User: The target is an N-acetyltransferase domain-containing protein, possibly just one domain of it, and the binder is a 93-residue minibinder.

Target sequence: MHPDTPFNDALLTFSSTRLDYRPLTPDDWPFFLSLQRDDTVMRFVADPRSDAQRMQDFASRLPPWTPASTRWLCLLISEKHSGQPVGVTGFVMRGEGIAEVGFLLASAFQGQGYGYESLRAICRLAFEGCSLRRLVATVTGGNIASKKTLEKAGFLQEGTLRESYFIGGRWHDDWLFGLLARDSSPES

Starting binder: MRRFRRFRRFDDPRFSDPVQLFDFLFQKIMEILFEIALAIIEKVKNSGSGDDNKDEADKLEKIVLDIYRELWLIHEDNLKKLEKKIKKAEKKR

Folding the sequences together gives this model.
Amino acid sequence: MHPDTPFNDALLTFSSTRLDYRPLTPDDWPFFLSLQRDDTVMRFVADPRSDAQRMQDFASRLPPWTPASTRWLCLLISEKHSGQPVGVTGFVMRGEGIAEVGFLLASAFQGQGYGYESLRAICRLAFEGCSLRRLVATVTGGNIASKKTLEKAGFLQEGTLRESYFIGGRWHDDWLFGLLARDSSPES
Amino acid sequence: MRRFRRFRRFDDPRFSDPVQLFDFLFQKIMEILFEIALAIIEKVKNSGSGDDNKDEADKLEKIVLDIYRELWLIHEDNLKKLEKKIKKAEKKR
């Protein structure tokens, strides 16, 4: 018998204190596009791309997703009390029990602790739901807000790749972060 | 957070790594197909009176997204199959 038990995708719909999370649907395209078009959201992420490239990225993040996927897991973040979309969060598998995390918050929802809250929630999914052992994140040098959010969630800066990323017409450092499952346990 | 972008370039497209080459080619073909699809959608949106054209353009967008979701799933499966075949061929040496 083949031991392929289907991944329980019900794990991909969950909540935190103020936020709800679910996989993307095609109806989320206008919101996803609005994030990609907002320079304040994308400033440390990527230079502007065509809408065709943005749509291709969106399509690659639509379900189904499993831990065997090579595509990003991408969840819509919504505010519980208003139902408004806040941003997206997720990770991509890097092999050997490692995933790379990422998130984007709409500009109207930055600075309210939602980055930290959602990062904690995605870490719980990764470690507890997907049994991963390590999470990594790459932050463009100068993005202090993301650095602080990662450190608050227990990530440690593990390195700097000097002038490794071209964005906004110049080379920037990449700040490399890691978090181990055993260091995120409440029992440790 | 910068990692929600897709691959920006052919990362190590050496001929000795056909899995990465196959993935890169798929990404470039999909980009071209999306450009064509969006151009058609825009033409539909602009070709008539108001609200009916917008509704048809929205329907076309969803159809395009659904088709390309399925293509991504097929591609993922093909990458896994290709990787297995390469490993098998390497063991025959």

What does the site look like?

Model: The binder's two helices lie against a largely helical target surface that includes Pro26, Trp29 and the stretch from Ala52 to Ser60, with loop residues such as Pro64 and Arg71 alongside. Its N-terminal tail reaches toward the target strand around Phe103. All structures and outcomes here are computational predictions, and none has been measured. Each round mutates the best binder so far, called the reference.

User: What does p.Arg2Leu do in the first round?

Model: Binder Arg2 rests against target Val45, Thr138 and Tyr165 and forms a salt bridge with Asp174. With leucine, the modelled interaction is about as strong, so the reference stays. Leu2 lies along target Val101 to Phe103, pairing backbones with Phe103, which may offset the lost salt bridge.

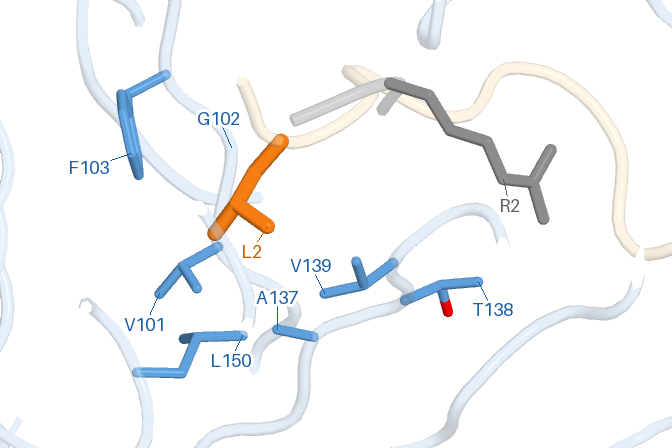
The p.Arg2Leu mutation near target Val101, Phe103 and Leu150, with the old binder overlaid on the new pose: old side chain gray, new one orange, target residues blue. Only one of the repeated predictions is pictured each time, with dashes for its possible hydrogen bonds; some don't hold up in repeat predictions, and the text doesn't count them.

User: And p.Arg2His with p.Arg3Ser?

Model: Besides Arg2's contacts, this affects binder Arg3, which leans on target Trp72. The calculation has no real preference, and neither is kept. His2 meets target Phe103 and Leu150 and hydrogen-bonds through its backbone to Ser146, while Ser3 only grazes the surface. The tail seems able to settle in several ways.

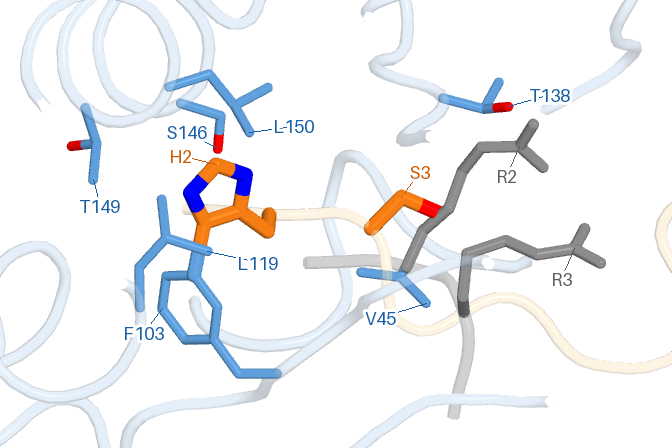
Overlaid poses for p.Arg2His and p.Arg3Ser near target Phe103, Ser146 and Leu150.

User: What about p.Arg3Met with p.Lys62Arg?

Model: Binder Arg3 touches target Trp72, and Lys62 on the second helix pairs with target Asp27. By the model, binding is about equally likely, so the reference holds. Met3 nestles among target Trp72, Val88 and Phe103. Arg62 adds contact with Pro26 and preserves the salt bridge, as suits another positive side chain.

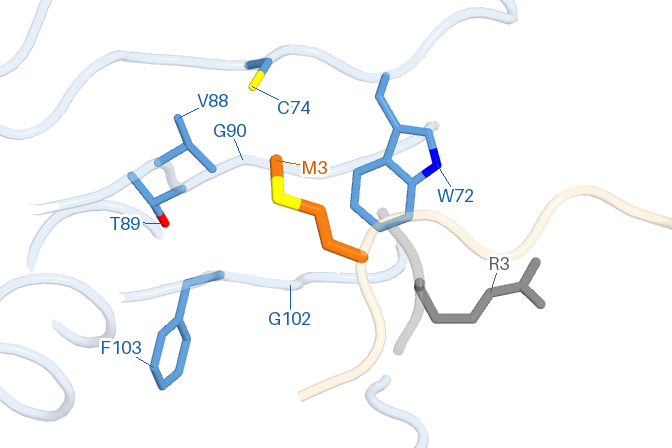
The p.Arg3Met mutation beside target Trp72, Val88 and Phe103.

User: How does p.Phe34Leu fare?

Model: Binder Phe34, on the first helix, presses against target Ala52, Met55, Gln56 and Ala59. The modelled interaction gets much stronger, and this becomes the reference. Leu34 retains those contacts except Ala59, and binder Gln27 loses its side-chain hydrogen bond to target Gln56. The contacts alone don't explain the gain, but a smaller hydrophobic side chain may let the helices fit together more comfortably.

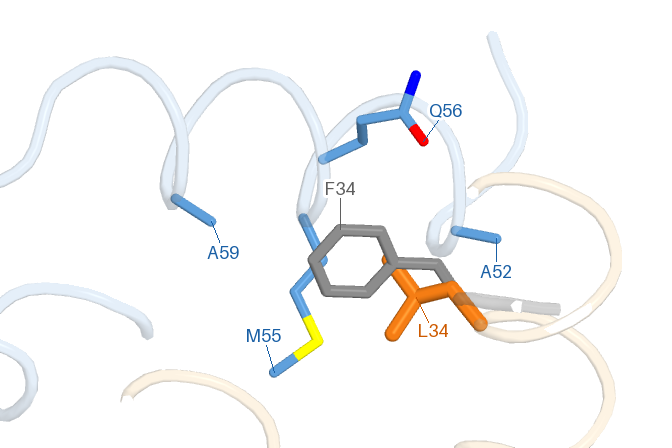
The p.Phe34Leu mutation against target Ala52, Met55, Gln56 and Ala59.

User: What happens with p.Gln27Glu and p.Tyr68His?

Model: Binder Gln27 hydrogen-bonds through its backbone to target Gln56, and Tyr68 just brushes Ala59. The pair is disfavored by the calculation and dropped. Both new residues keep those contacts, but binder Glu31 loses its backbone bond to Gln56. The added charge or the smaller ring could be unsettling this region, and their effects can't be separated.

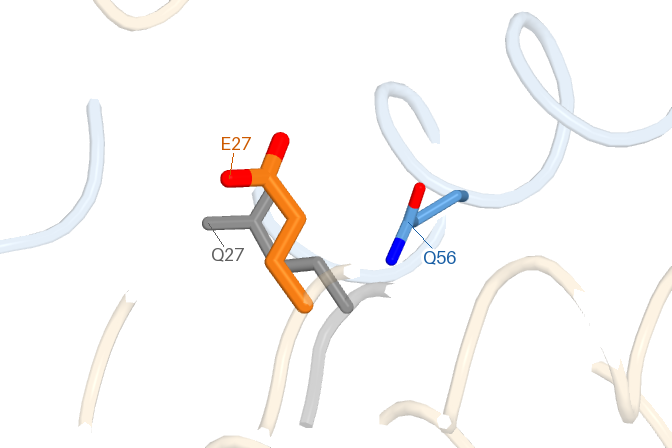
The p.Gln27Glu mutation next to target Gln56.

User: And p.Arg2Tyr with p.Arg3Thr?

Model: In the current reference, binder Arg2 skims target Val101 to Phe103, and Arg3 rests on Val45. The modelled interaction is essentially unchanged, so neither carries forward. Both new residues form backbone hydrogen bonds with the backbone of target Phe103, a pairing that needs no particular side chain and apparently adds little.

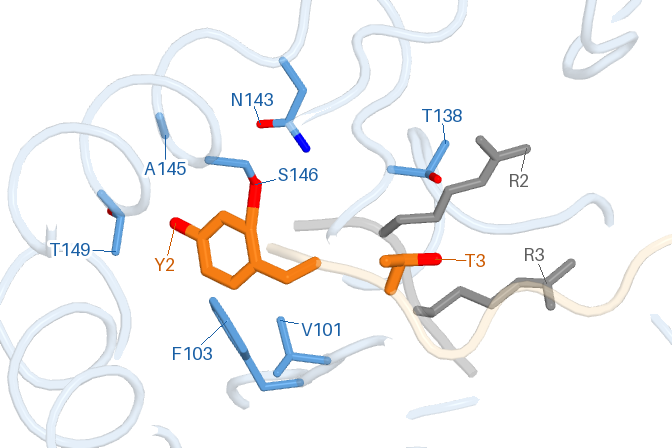
The p.Arg2Tyr and p.Arg3Thr mutations near target Val101, Phe103 and Thr138.

User: What do p.Leu65Glu and p.Glu76Asp do together?

Model: Both are on the binder's second helix. Leu65 sits against target Pro26, Trp29, Met55 and Phe58, while Glu76 touches Ser69, hydrogen-bonds to Thr70 and forms a salt bridge with Arg71. This variant is far less likely to bind, by the model, and is discarded. It has no reliable pose to inspect. Burying a charge in a hydrophobic patch is costly, and the shorter aspartate may fall short of its partners, so either could be responsible.

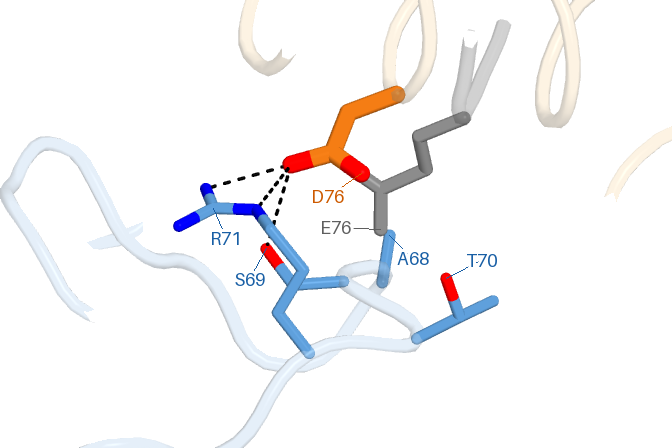
The p.Glu76Asp mutation with target Ser69, Thr70 and Arg71.

User: How about p.Phe4Tyr with p.Arg5Asp?

Model: Binder Phe4 lies against target Trp72, Val88 and Gly102, and Arg5 hardly reaches that tryptophan. The calculation is indifferent, and the reference stands. Neither new residue holds a lasting contact, which suggests that Phe4's packing is dispensable.

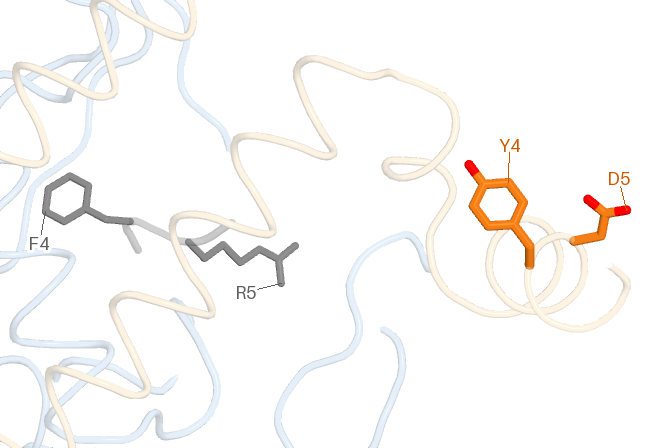
Overlaid poses for p.Phe4Tyr and p.Arg5Asp, with no target residue close enough to draw.

User: What comes of p.Arg6Lys and p.Glu31Leu?

Model: Binder Arg6 has no stable target contact. Glu31, on the first helix, touches and hydrogen-bonds to target Gln53, and its backbone bonds to Gln56. The calculation favors this pair, which enters the reference. Lys6 also stays free, while Leu31 gives up the Gln53 bond, keeps the backbone one and lies across Ala52, Gln53 and Gln56. That broader nonpolar packing is the likelier cause, though neither mutation is tested alone.

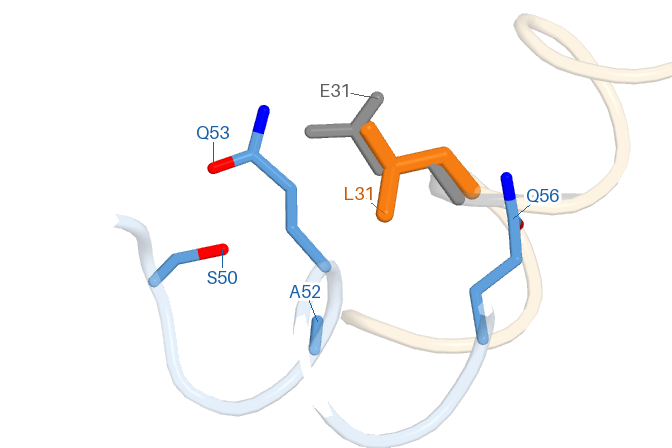
The p.Glu31Leu mutation beside target Ala52, Gln53 and Gln56.

User: And p.Arg2Ala with p.Leu65Trp?

Model: Binder Arg2 now only grazes target Val45, while Leu65 occupies the patch of Pro26, Trp29, Met55 and Phe58. The modelled interaction gets much weaker, so the reference is retained. No dependable pose emerges. Since position 2 has tolerated other replacements, the likelier problem is that tryptophan is too bulky for the patch.

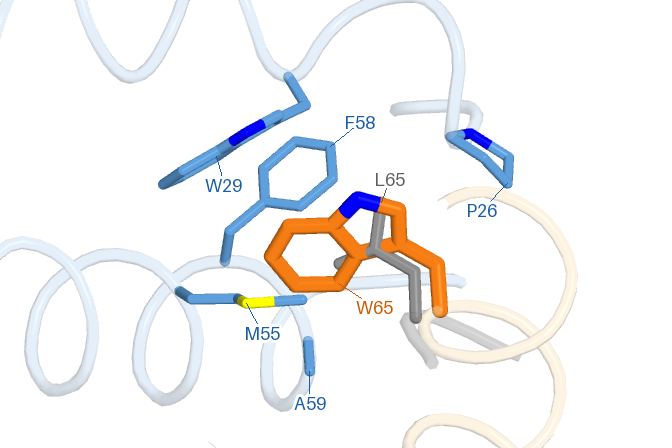
The p.Leu65Trp mutation with target Pro26, Trp29, Met55 and Phe58.

User: What about p.Leu65Ile with p.Trp72Tyr?

Model: Binder Leu65 fills that same patch. Binder Trp72, further along the helix, covers target Gln56, Ala59 and Ser60 and hydrogen-bonds to the Gln56 backbone. By the model, the new design is more likely to bind, and it takes over as the reference. Ile65 keeps leucine's partners, while Tyr72 touches Gln56 and Ser60 and hydrogen-bonds to Gln56 itself. Isoleucine preserves size and hydrophobicity, and tyrosine's hydroxyl may suit this polar surface, but the credit can't be divided.

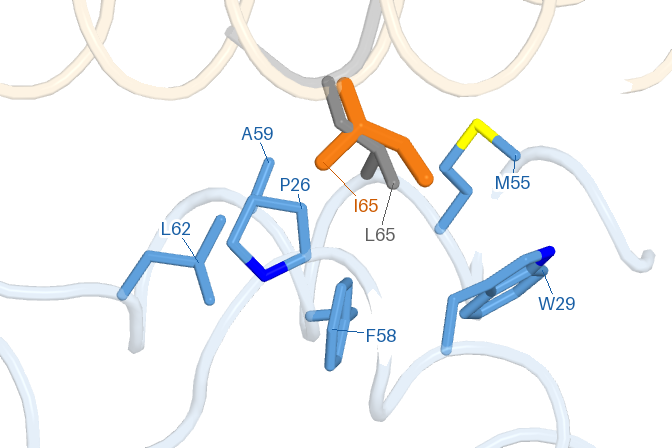
The p.Leu65Ile mutation against target Pro26, Trp29, Met55 and Phe58.

User: How do p.Lys6Gly and p.Leu73Glu fare?

Model: Binder Lys6 makes no lasting contact, and Leu73, on the second helix, rests on target Pro64. The modelled interaction gets weaker, and both are set aside. Gly6 remains free and Glu73 still meets Pro64, but binder Glu76 stops packing against target Arg71. A carboxylate is plausibly a poor partner for proline's nonpolar ring.

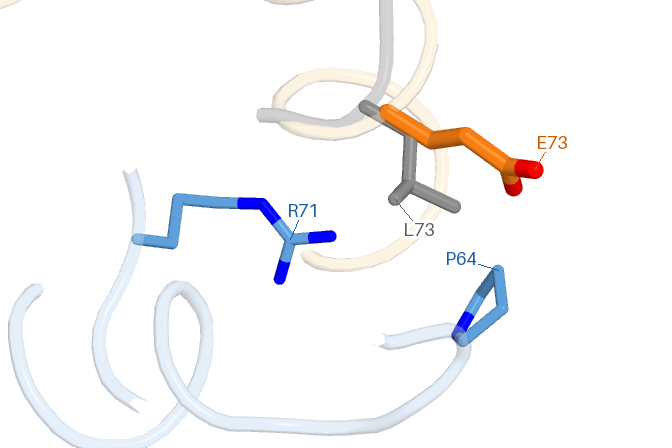
The p.Leu73Glu mutation near target Pro64 and Arg71.

User: And p.Asp11Tyr with p.Glu61Asp?

Model: Binder Asp11 sits in the tail without a steady partner, and Glu61, on the second helix, touches target Met55. The calculation rates this level with the reference, which stays. Tyr11 finds no partner either, and Asp61 still reaches Met55, so the shorter acid seems sufficient.

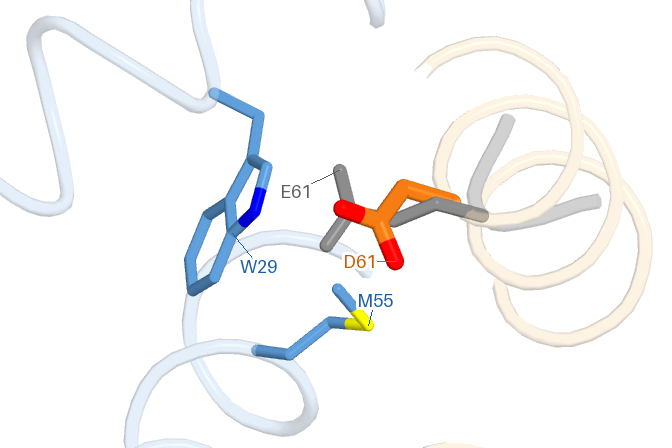
The p.Glu61Asp mutation near target Trp29 and Met55.

User: What if p.Glu61Asp is combined with p.Leu73Glu?

Model: Binder Glu61 touches target Met55, and Leu73 touches Pro64. This design is less likely to bind, by the model, and isn't adopted. Those contacts persist, and binder Lys62 gains packing against target Asp27. However, binder Glu76 loses its Arg71 packing and a hydrogen bond to Thr70, and binder Lys80 lets go of the target's Ala68 backbone. Glu73 may be disturbing this nearby polar network.

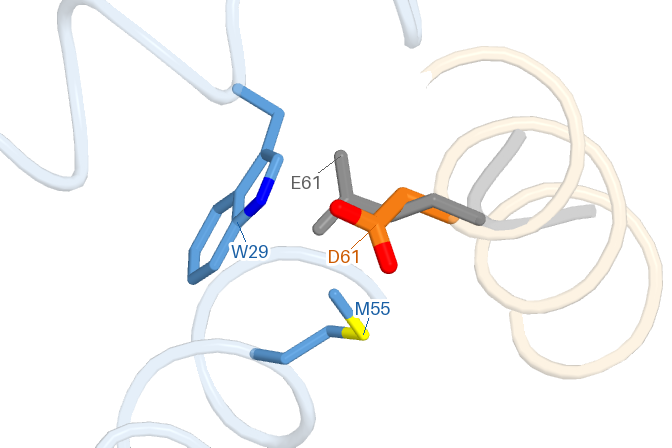
The p.Glu61Asp mutation, from its pairing with p.Leu73Glu, beside target Trp29 and Met55.

User: And p.Lys6Gly with p.Glu61Asp?

Model: Binder Lys6 is free of the target, and Glu61 lies against target Met55. The modelled interaction holds steady, leaving the reference in place. Gly6 stays free, Asp61 keeps Met55, and binder Lys62 again packs against target Asp27. Since these mutations are tolerated together, p.Leu73Glu is the probable cause of the losses when it accompanies either one.

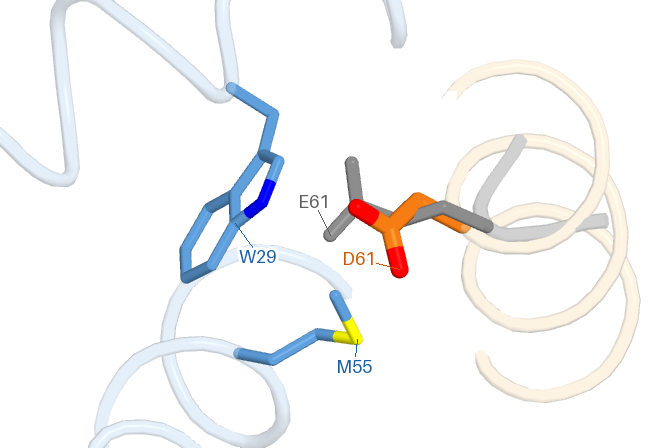
The p.Glu61Asp mutation, from its pairing with p.Lys6Gly, beside target Trp29 and Met55.

User: What do p.Met1Ser and p.Arg2His do?

Model: Binder Met1 rests on target Phe103, and Arg2 skims Phe44, Thr138 and Thr140. The calculation neither favors nor disfavors the pair, so it isn't kept. Ser1 hydrogen-bonds to target Leu105, Asn143 and Ser146, and His2 to the backbones of Val101, Phe103 and Thr138. These bonds bring no predicted gain, perhaps because pinning a flexible tail has its own cost.

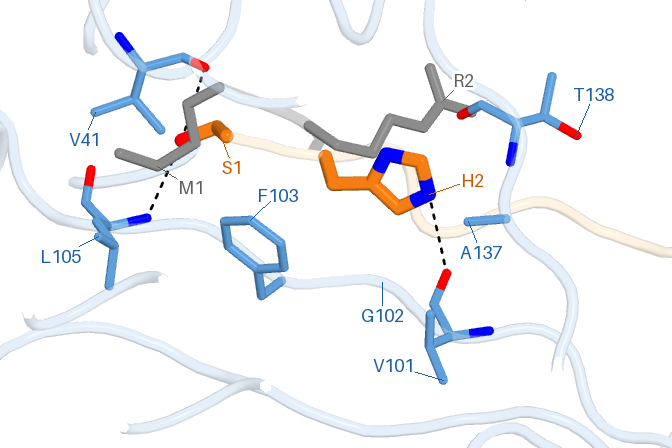
The p.Arg2His and p.Met1Ser mutations near target Val101, Phe103, Leu105 and Thr138.

User: Which design is best overall?

Model: The reference from round eleven, which carries p.Arg6Lys, p.Glu31Leu, p.Phe34Leu, p.Leu65Ile and p.Trp72Tyr. By the model, it is far more likely to bind than the starting design, and its interface is predicted with confidence.

Final binder: MRRFRKFRRFDDPRFSDPVQLFDFLFQKIMLILLEIALAIIEKVKNSGSGDDNKDEADKLEKIVIDIYRELYLIHEDNLKKLEKKIKKAEKKR

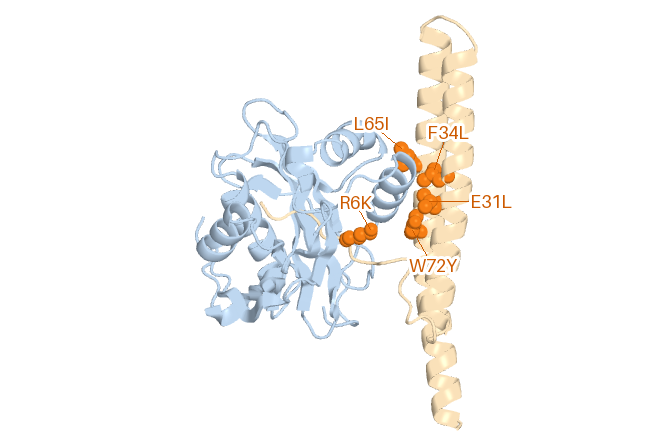
The whole final complex, with the target pale blue, the binder pale orange and side chains that differ from the start as orange spheres.

User: So what does this target want from a binder?

Model: The predictions favor medium-sized aliphatic side chains at the center of the interface. Leucines at binder positions 31, 34 and 38 cover the target helix around Ala52, Met55 and Gln56, with the clearest evidence for leucine over phenylalanine at 34. Isoleucine or leucine at binder 65 suits the target's Pro26, Trp29, Met55 and Phe58 patch. Tyrosine at binder 72 fits against target Gln56 and Ser60, and leucine at 73 against Pro64.

Around this core, the favored design keeps a positive residue at binder 62 for target Asp27, glutamate at 76 for Thr70 and Arg71, and lysine at 80 for the Ala68 backbone.

The predictions argue against glutamate at binder 73 and, on evidence from paired mutations only, against charge or great bulk at 65, a shorter acid at 76, and Glu27 combined with His68. Reworking the tail's contacts offers little predicted benefit, so the fit of the two helices appears to matter most.